# Mutating a Minibinder against Flagellar Assembly Protein H

The target is flagellar assembly protein H from Cyanobacteriota, and the sequence shown may be one domain of it. The binder is a 70-residue minibinder.

Target sequence: MLGLSELKQTKVYQEAKQEGLTEGRQEGLEEGELKAKLTAIPRMLQFGLSLEQIAQLQDLPVDVVQHTSHLFHKQNVAAFVELLHHQRSLFSPQDLAELAFLIQPLPDKIEDLSCAIAQWCKQEGHAAQLMAWRQIRSGLLSAMVEKLLGRNSDTQETPSVSVNKAMVQNAIESGESFE

Starting binder sequence: SKKKEELKELISSDNPSFFVDGLQFISENFDADSDEFEDFMDFFFDNLSDDQQKYIKSEKFDKFLDKHLQ

Backbone model:
Amino acid sequence: MLGLSELKQTKVYQEAKQEGLTEGRQEGLEEGELKAKLTAIPRMLQFGLSLEQIAQLQDLPVDVVQHTSHLFHKQNVAAFVELLHHQRSLFSPQDLAELAFLIQPLPDKIEDLSCAIAQWCKQEGHAAQLMAWRQIRSGLLSAMVEKLLGRNSDTQETPSVSVNKAMVQNAIESGESFE
Amino acid sequence: SKKKEELKELISSDNPSFFVDGLQFISENFDADSDEFEDFMDFFFDNLSDDQQKYIKSEKFDKFLDKHLQ
């Protein structure tokens, strides 16, 4: 099957949903498909594809493509702060010192924080931290998808999480574990 | 792995749809929030040749998308 078939199947899927297919099966297919589309956007942008190419490839509005990268950076940083707060035992004193040195010179820009965190997590010896971080991000991705699909109206998860350099530094220095 | 060899074979074809086909292969075989999905996406982008990278940034690929996604 060629890639063109996938895009045509996406359109057929949307039309079938309008025709009242069963919610359980259609919701699972729709969620998984949207997760895959959104997850691929940051990599396509880094690779150098245009917003218009990505929007066409993924069958998403250009403004959704444009905002997804920023949202993913926010989620990356927020998930790492959560990891430091709730799974601090994963981090040795050496790990925390490394993170403090890594973050300290960075500007207060979400993209720089996100990229540094990702780079640290992918270093050899940090597999446990990477896995736990990805699991938290998976939950955030699911919540985002549910909101985009209109299944989760008027929730507290709607407000964007405000994260910054100071919050990361505080989590590194003083985080609490509630285990 | 056998899946990575399949993906390599798919992208090594002389088919202008290789980029779309590679993305479809990954989406069909792995859940989007899985470690395997991220690993295969990294592998896919890392294994595109310089000529393939130039092609997908070219007007020829834009025309391919317009023609075959309409």

## The site and the starting interface

Most of the target's site lies on helices. One stretch runs from Lys35 to Phe47, the loop residues Gly48 and Leu49 follow, and a second helical stretch supplies Gln53, Gln56, Leu57 and Gln58. The surface is mixed: Ala36, Ala40, Met44, Phe47, Leu49 and Leu57 are nonpolar, Lys35 and Arg43 carry positive charge, and the glutamines offer hydrogen bonds.

The starting binder meets this surface with helices 2 to 5 and nearby loops. Its Phe45 packs against target Arg43, Met44 and Phe47, while its Phe37 covers target Ala36 and Thr39. Binder Asp33 and Asp42 form salt bridges with target Lys35 and Arg43. Binder Asp62 and Asp66 hydrogen-bond to target Gln53 and Gln56.

Every structure and every outcome below is a computed prediction; nothing here has been measured in a laboratory. Each mutant is compared with the template, the best-scoring design up to that point.

## Lysine in place of Ser27

This mutation puts lysine in place of Ser27 on binder helix 2, and the mutant scores above the template. Ser27 only grazes target Ala36. Lys27 packs against that alanine and hydrogen-bonds to target Gln58, although binder Ile56 loses its packing on target Leu49. A likely reason for the gain is reach: lysine is longer than serine and can touch both residues. The mutant becomes the new template.

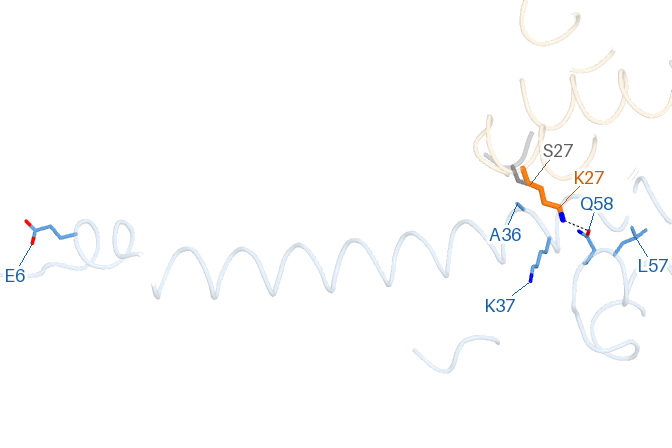
Lysine (orange) replaces Ser27 (gray) on the binder, with target residues Glu6, Ala36, Lys37, Leu57 and Gln58 in blue. In every panel, a dashed line is a polar contact in that particular model; the description keeps to bonds found in a majority of the models.

## Lysine in place of Glu9

Here lysine replaces Glu9 on binder helix 1, and the score stays about level with the template. Neither side chain makes a steady contact with the target. The mutation reverses a charge, but apparently at a place too far from the interface for that to matter. The template is unchanged.

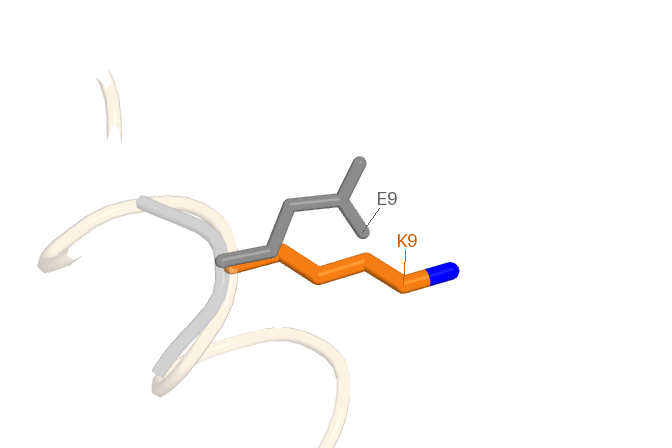
Lysine replaces binder Glu9, with no target residue close enough to be drawn.

## Phenylalanine in place of Met41 and of Lys57

Two mutations come together: phenylalanine in place of Met41 on helix 3 and of Lys57 on helix 4. The double mutant scores below the template. Phe41 keeps the packing of Met41 on target Ala40 and Arg43. Lys57 gives up a side-chain hydrogen bond to the backbone of target Phe47, while Phe57 packs on target Phe47, Gly48 and Leu49. Elsewhere, binder Asp46 loses its salt bridge with target Arg43 and binder Glu38 gains one. These contacts do not clearly explain the drop, and the pair cannot be separated. The template stays.

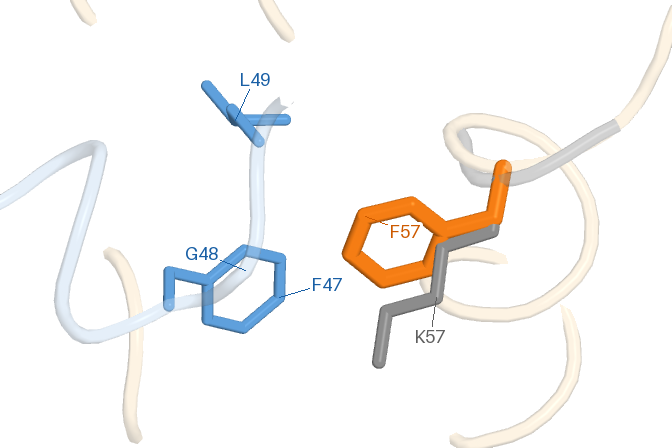
Phenylalanine replaces binder Lys57 beside target Phe47, Gly48 and Leu49, with the old binder laid onto the new pose.

## Lysine in place of Glu9, asparagine in place of Leu69

The Glu9 mutation returns, now with asparagine in place of Leu69 near the binder's C-terminus. Together they leave the score essentially unchanged. Position 9 again makes no steady contact. Leu69 packs on target Leu57, whereas Asn69 packs on target Gln56 and its side chain hydrogen-bonds to that residue's backbone. One plausible reading is that a polar contact replaces a nonpolar one at little net cost. The template is kept.

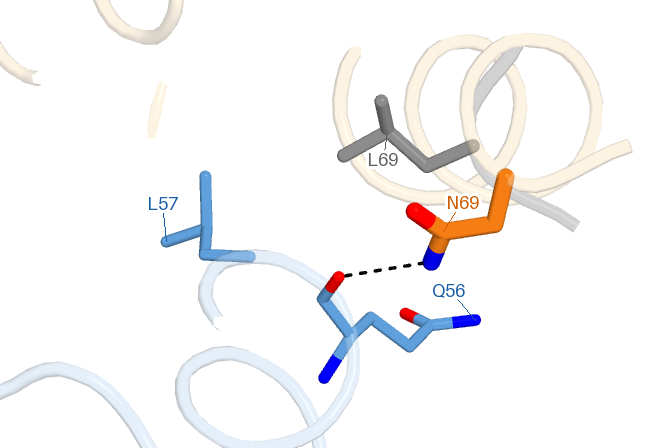
Asparagine replaces binder Leu69 near target Gln56 and Leu57.

## Leucine in place of Glu38, phenylalanine in place of Lys57

This mutant carries leucine in place of Glu38 on helix 3 and phenylalanine in place of Lys57 on helix 4. The predicted effect is positive. Glu38 forms salt bridges with target Lys122, Arg134 and Arg137; Leu38 gives these up and packs on target Leu141. Phe57 loses lysine's hydrogen bond to the backbone of target Phe47 but spreads its packing over Phe47, Gly48 and Leu49. Binder Phe37 also gains target Ala40, while binder Leu23 loses Met44. Added nonpolar contact may outweigh the lost polar links, though neither mutation can be credited alone. Both enter the new template.

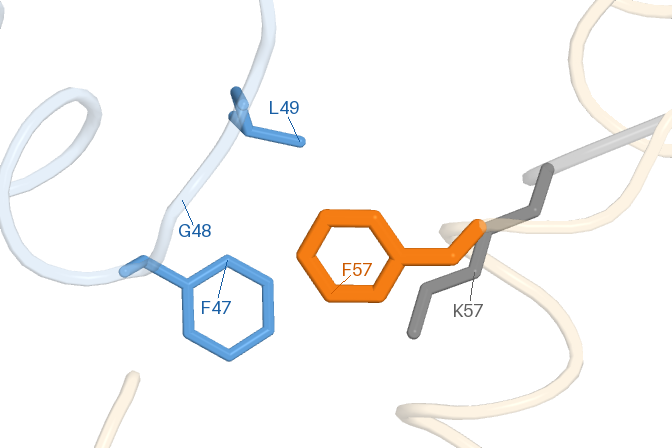
Phenylalanine replaces binder Lys57 against target Phe47, Gly48 and Leu49.

## Lysine in place of Phe57, threonine in place of Asp62

Lysine now goes back in place of Phe57, and threonine takes the place of Asp62 on helix 5. The double mutant scores below the template. Lys57 packs only on target Phe47, losing Gly48 and Leu49. Thr62 merely brushes target Gln53 and Gln56, where Asp62 hydrogen-bonds to Gln53. Binder Ile56 regains a backbone hydrogen bond to target Gln53. The decline fits the loss of contact at both mutated positions, but their shares are unknown. The template does not change.

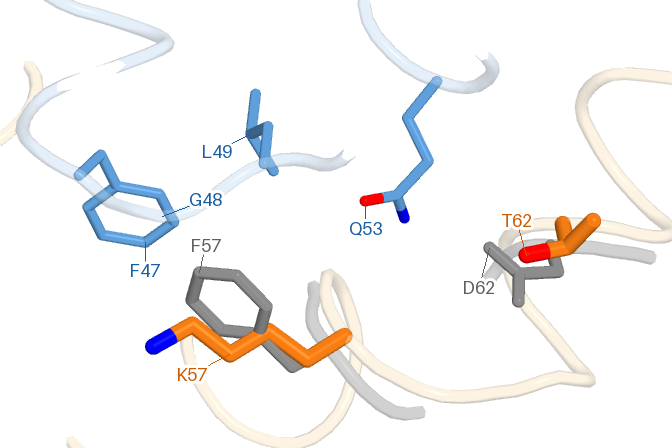
Lysine replaces binder Phe57 and threonine replaces binder Asp62, near target Phe47, Gly48, Leu49 and Gln53.

## Lysine in place of Phe45

A single mutation puts lysine in place of Phe45 on helix 3, and the mutant scores far below the template. Phe45 packs on target Arg43, Met44 and Phe47. With Lys45, the prediction no longer settles on a reliable placement of the binder, so no replacement contacts can be read. The likely problem is a charged side chain where an aromatic, nonpolar one had been packed, close to the positive Arg43. The template remains.

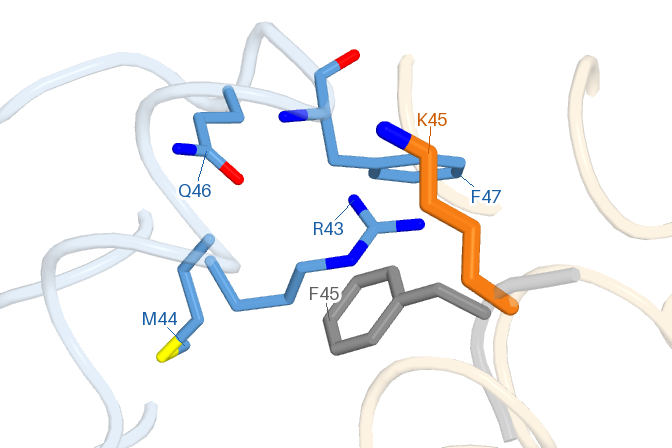
Lysine replaces binder Phe45 near target Arg43, Met44, Gln46 and Phe47, with the mutant laid onto the template's pose.

## Methionine in place of Phe45

The same position now receives methionine in place of Phe45, and again the score falls far below the template. Met45 still packs on target Met44 and Phe47 but loses Arg43. Binder Asp46 also loses its salt bridge with Arg43, while binder Leu38 gains packing there. Methionine is nonpolar, so hydrophobicity alone seems not to be enough; like lysine, it lacks an aromatic ring, which may be what this position needs. Phe45 stays in the template.

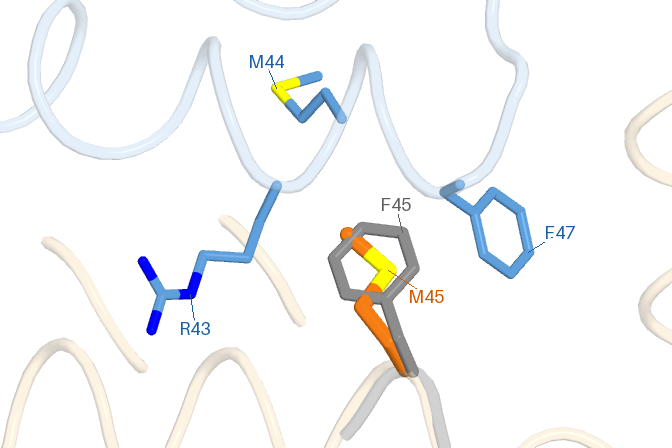
Methionine replaces binder Phe45 beside target Arg43, Met44 and Phe47.

## Phenylalanine in place of Met41, histidine in place of Asp66

Phenylalanine in place of Met41 is tried again, this time with histidine in place of Asp66 on helix 5. This mutant scores above the template. Both new residues keep the listed partners of the old ones: Phe41 packs on target Ala40 and Arg43, and His66 hydrogen-bonds to target Gln56. Elsewhere, binder Phe19 gains target Phe47, Leu23 gains Leu57 and Leu38 gains Thr39, while Lys27 loses its packing on Ala36 and Asp46 its salt bridge with Arg43. The broader nonpolar contact may help, but the pair's effect cannot be divided. Both mutations join the template.

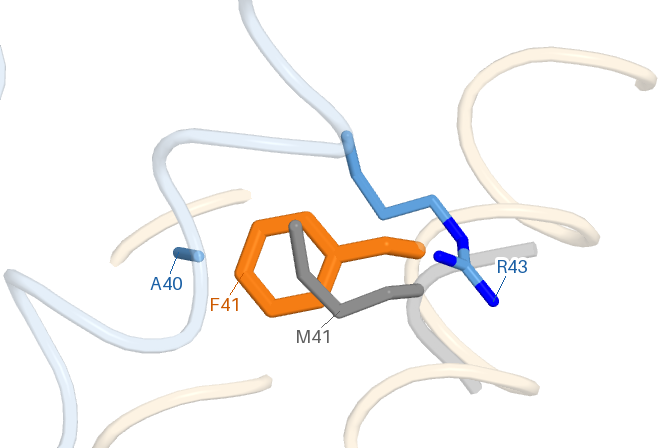
Phenylalanine replaces binder Met41 against target Ala40 and Arg43.

## Glutamate in place of Ala32, lysine in place of Phe57

Glutamate replaces Ala32 in the loop before helix 3, and lysine replaces Phe57. The predicted effect is strongly negative. Glu32 keeps the packing of Ala32 on target Lys35 and Ala36, so its contacts show no obvious fault. Lys57 only grazes target Phe47, where Phe57 packs on Phe47, Gly48 and Leu49. That loss of nonpolar contact probably contributes, though a role for Glu32 cannot be excluded. The template is retained.

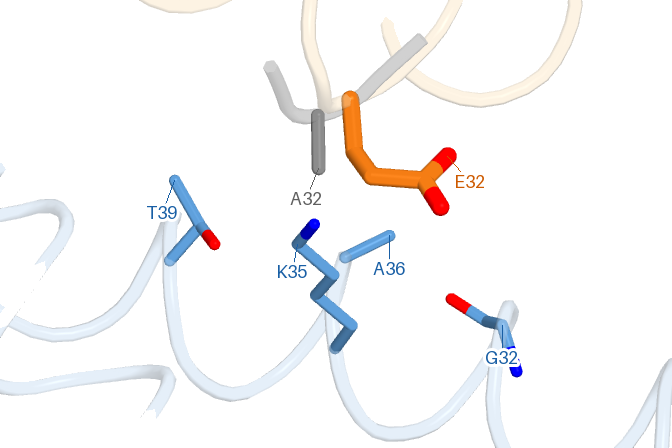
Glutamate replaces binder Ala32 near target Gly32, Lys35, Ala36 and Thr39.

## Tyrosine in place of Phe19, methionine in place of Phe37

Two buried-side phenylalanines change at once: tyrosine in place of Phe19 on helix 2, methionine in place of Phe37 on helix 3. The mutant scores far below the template. Phe19 packs on target Phe47, Leu49 and Leu57, and Phe37 on target Ala36, Thr39 and Ala40. No dependable placement is predicted for the mutant. Tyrosine adds a polar hydroxyl and methionine removes a ring; either could disturb the packing, and the result does not say which. The template holds.

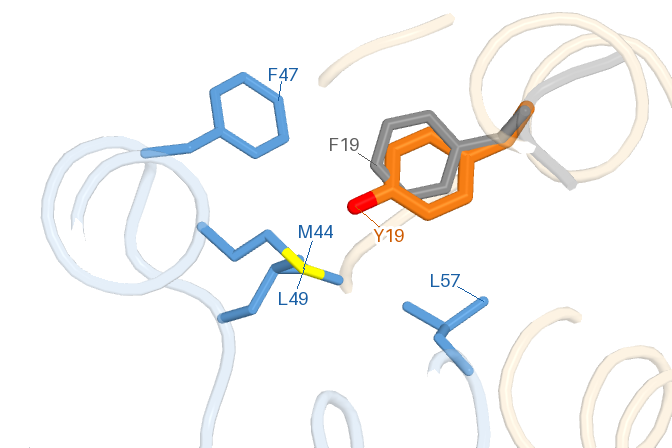
Tyrosine replaces binder Phe19 near target Met44, Phe47, Leu49 and Leu57, with the mutant laid onto the template's pose.

## Histidine in place of Lys27, alanine in place of Leu65

With histidine in place of Lys27 and alanine in place of Leu65 on helix 5, the score is about the same as the template's. His27 packs on target Ala36 but lacks lysine's hydrogen bond to Gln58. Ala65 loses the packing on target Leu57 and just touches Gln56. Binder Leu69 gains packing on Gln56, and binder Asp62 loses its hydrogen bond to target Gln53. Gains and losses may roughly cancel. The template carries on unchanged.

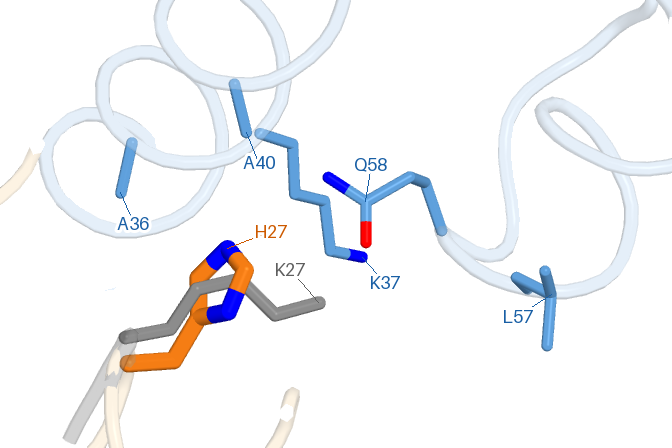
Histidine replaces binder Lys27 near target Ala36, Lys37, Ala40, Leu57 and Gln58.

## Asparagine in place of Phe57, isoleucine in place of Phe61

Asparagine replaces Phe57 and isoleucine replaces Phe61 on helix 5; the result is a score far below the template. Phe57 packs on target Phe47, Gly48 and Leu49, while Phe61 only skims target Leu57. The mutant has no reliable predicted placement. Putting a small polar side chain at position 57 is a reasonable suspect, since it removes an aromatic surface, but the Phe61 mutation is not tested separately. The template stands.

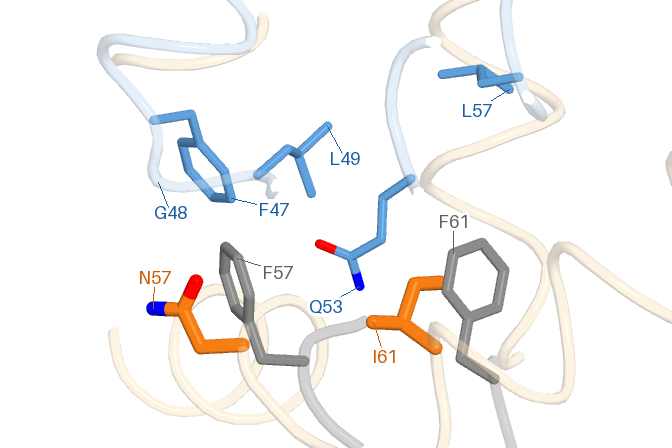
Asparagine replaces binder Phe57 and isoleucine replaces binder Phe61, near target Phe47, Gly48, Leu49, Gln53 and Leu57.

## Lysine in place of Phe45, threonine in place of Asp62

Lysine again replaces Phe45, now alongside threonine in place of Asp62. The mutant scores far below the template, and its placement on the target is not credible. The template's Phe45 packs on target Arg43, Met44 and Phe47, and its Asp62 hydrogen-bonds to target Gln53. Lysine at 45 has the same large negative effect alone, so it could account for this result; what threonine adds is unclear. Neither mutation is kept.

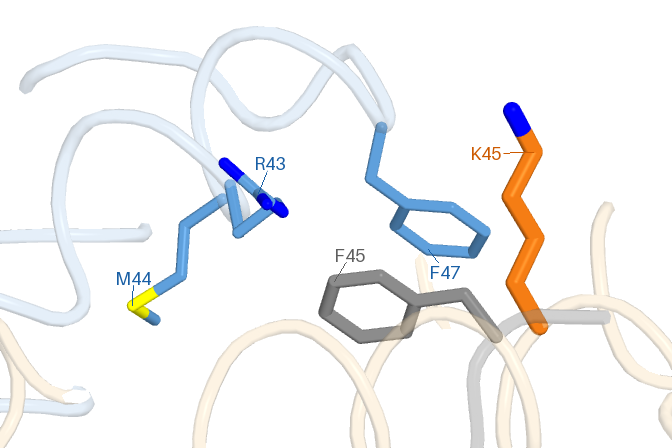
Lysine replaces binder Phe45 near target Arg43, Met44 and Phe47, with the mutant laid onto the template's pose.

## Threonine in place of His66

Threonine in place of His66 leaves the score about where it was. His66 hydrogen-bonds to target Gln56, which Thr66 barely reaches, and binder Leu38 loses its packing on target Thr39. The shorter side chain gives up a contact, yet the prediction hardly responds, suggesting that this hydrogen bond contributes little. The template keeps His66.

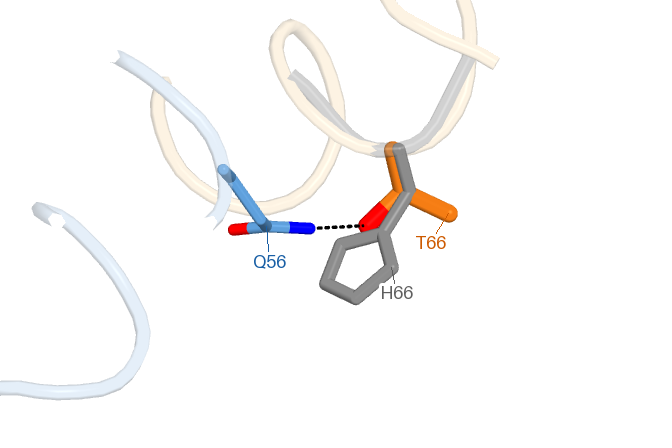
Threonine replaces binder His66 near target Gln56.

## Tryptophan in place of Asp33, methionine in place of Gln53

Tryptophan replaces Asp33 in the loop before helix 3, and methionine replaces Gln53 on helix 4. The predicted effect is strongly negative. Asp33 forms a salt bridge with target Lys35, and binder Gln53 packs on target Phe47. The mutant yields no reliable placement. Tryptophan cannot supply the negative charge that pairs with Lys35, which may be part of the reason, but the two mutations are not separated. The template is again unchanged.

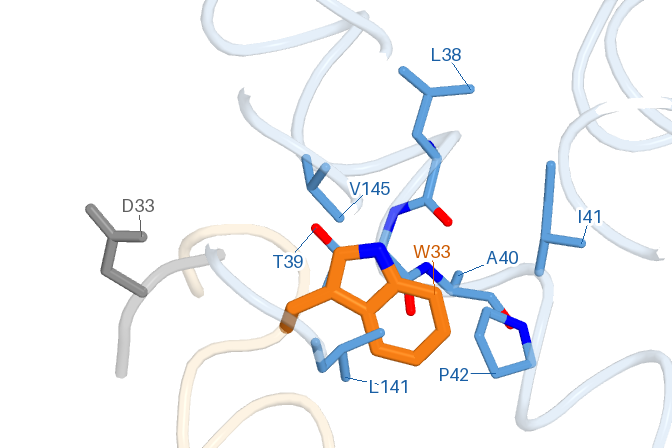
Tryptophan replaces binder Asp33 near target Leu38, Thr39, Ala40, Ile41, Pro42, Leu141 and Val145, with the mutant laid onto the template's pose.

## The final design

The best design is the template established by phenylalanine at 41 with histidine at 66. It differs from the start by Lys27, Leu38, Phe41, Phe57 and His66, and it scores far above it, with a confidently predicted interface.

Final binder sequence: SKKKEELKELISSDNPSFFVDGLQFIKENFDADSDEFLDFFDFFFDNLSDDQQKYIFSEKFDKFLHKHLQ

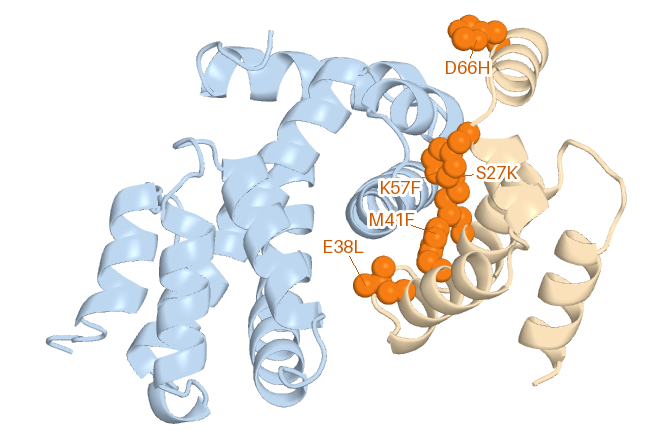
The whole final complex shows the target in pale blue and the binder in pale orange, with the side chains that differ from the start as orange spheres.

## What this target wants from a binder

The predictions favor an aromatic, nonpolar core facing target Ala36, Ala40, Met44, Phe47, Leu49 and Leu57. Binder position 45 is the clearest case: phenylalanine is favored, and lysine and methionine each fail badly on their own.

Position 57 also appears to favor phenylalanine, which covers target Phe47, Gly48 and Leu49. Lysine or asparagine there appears only in losing pairs once Phe57 is in place. Still, phenylalanine at 57 also belongs to one losing pair, so its benefit may depend on its surroundings. The same caution applies to Phe41, which appears in one losing and one winning pair. Leu38 is favored only as part of a pair. Phe19 and Phe37 are best kept, since changing both is predicted to be very costly.

Around this core, the predictions favor matching the target's polar groups. Asp33 and Asp42 pair with target Lys35 and Arg43, although Asp42 is never mutated and Asp33 only in a pair. Lysine at 27 improves on serine by reaching target Ala36 and Gln58. Asp62 can hydrogen-bond to target Gln53, but threonine there is tested only alongside other mutations.

Some positions look forgiving. Position 9 lies away from the interface, threonine can replace His66 at little predicted cost, and the pairs that change Leu69, or Lys27 with Leu65, score about level. What to avoid above all is a charged or non-aromatic side chain at 45; polar replacements for Phe57 also look risky.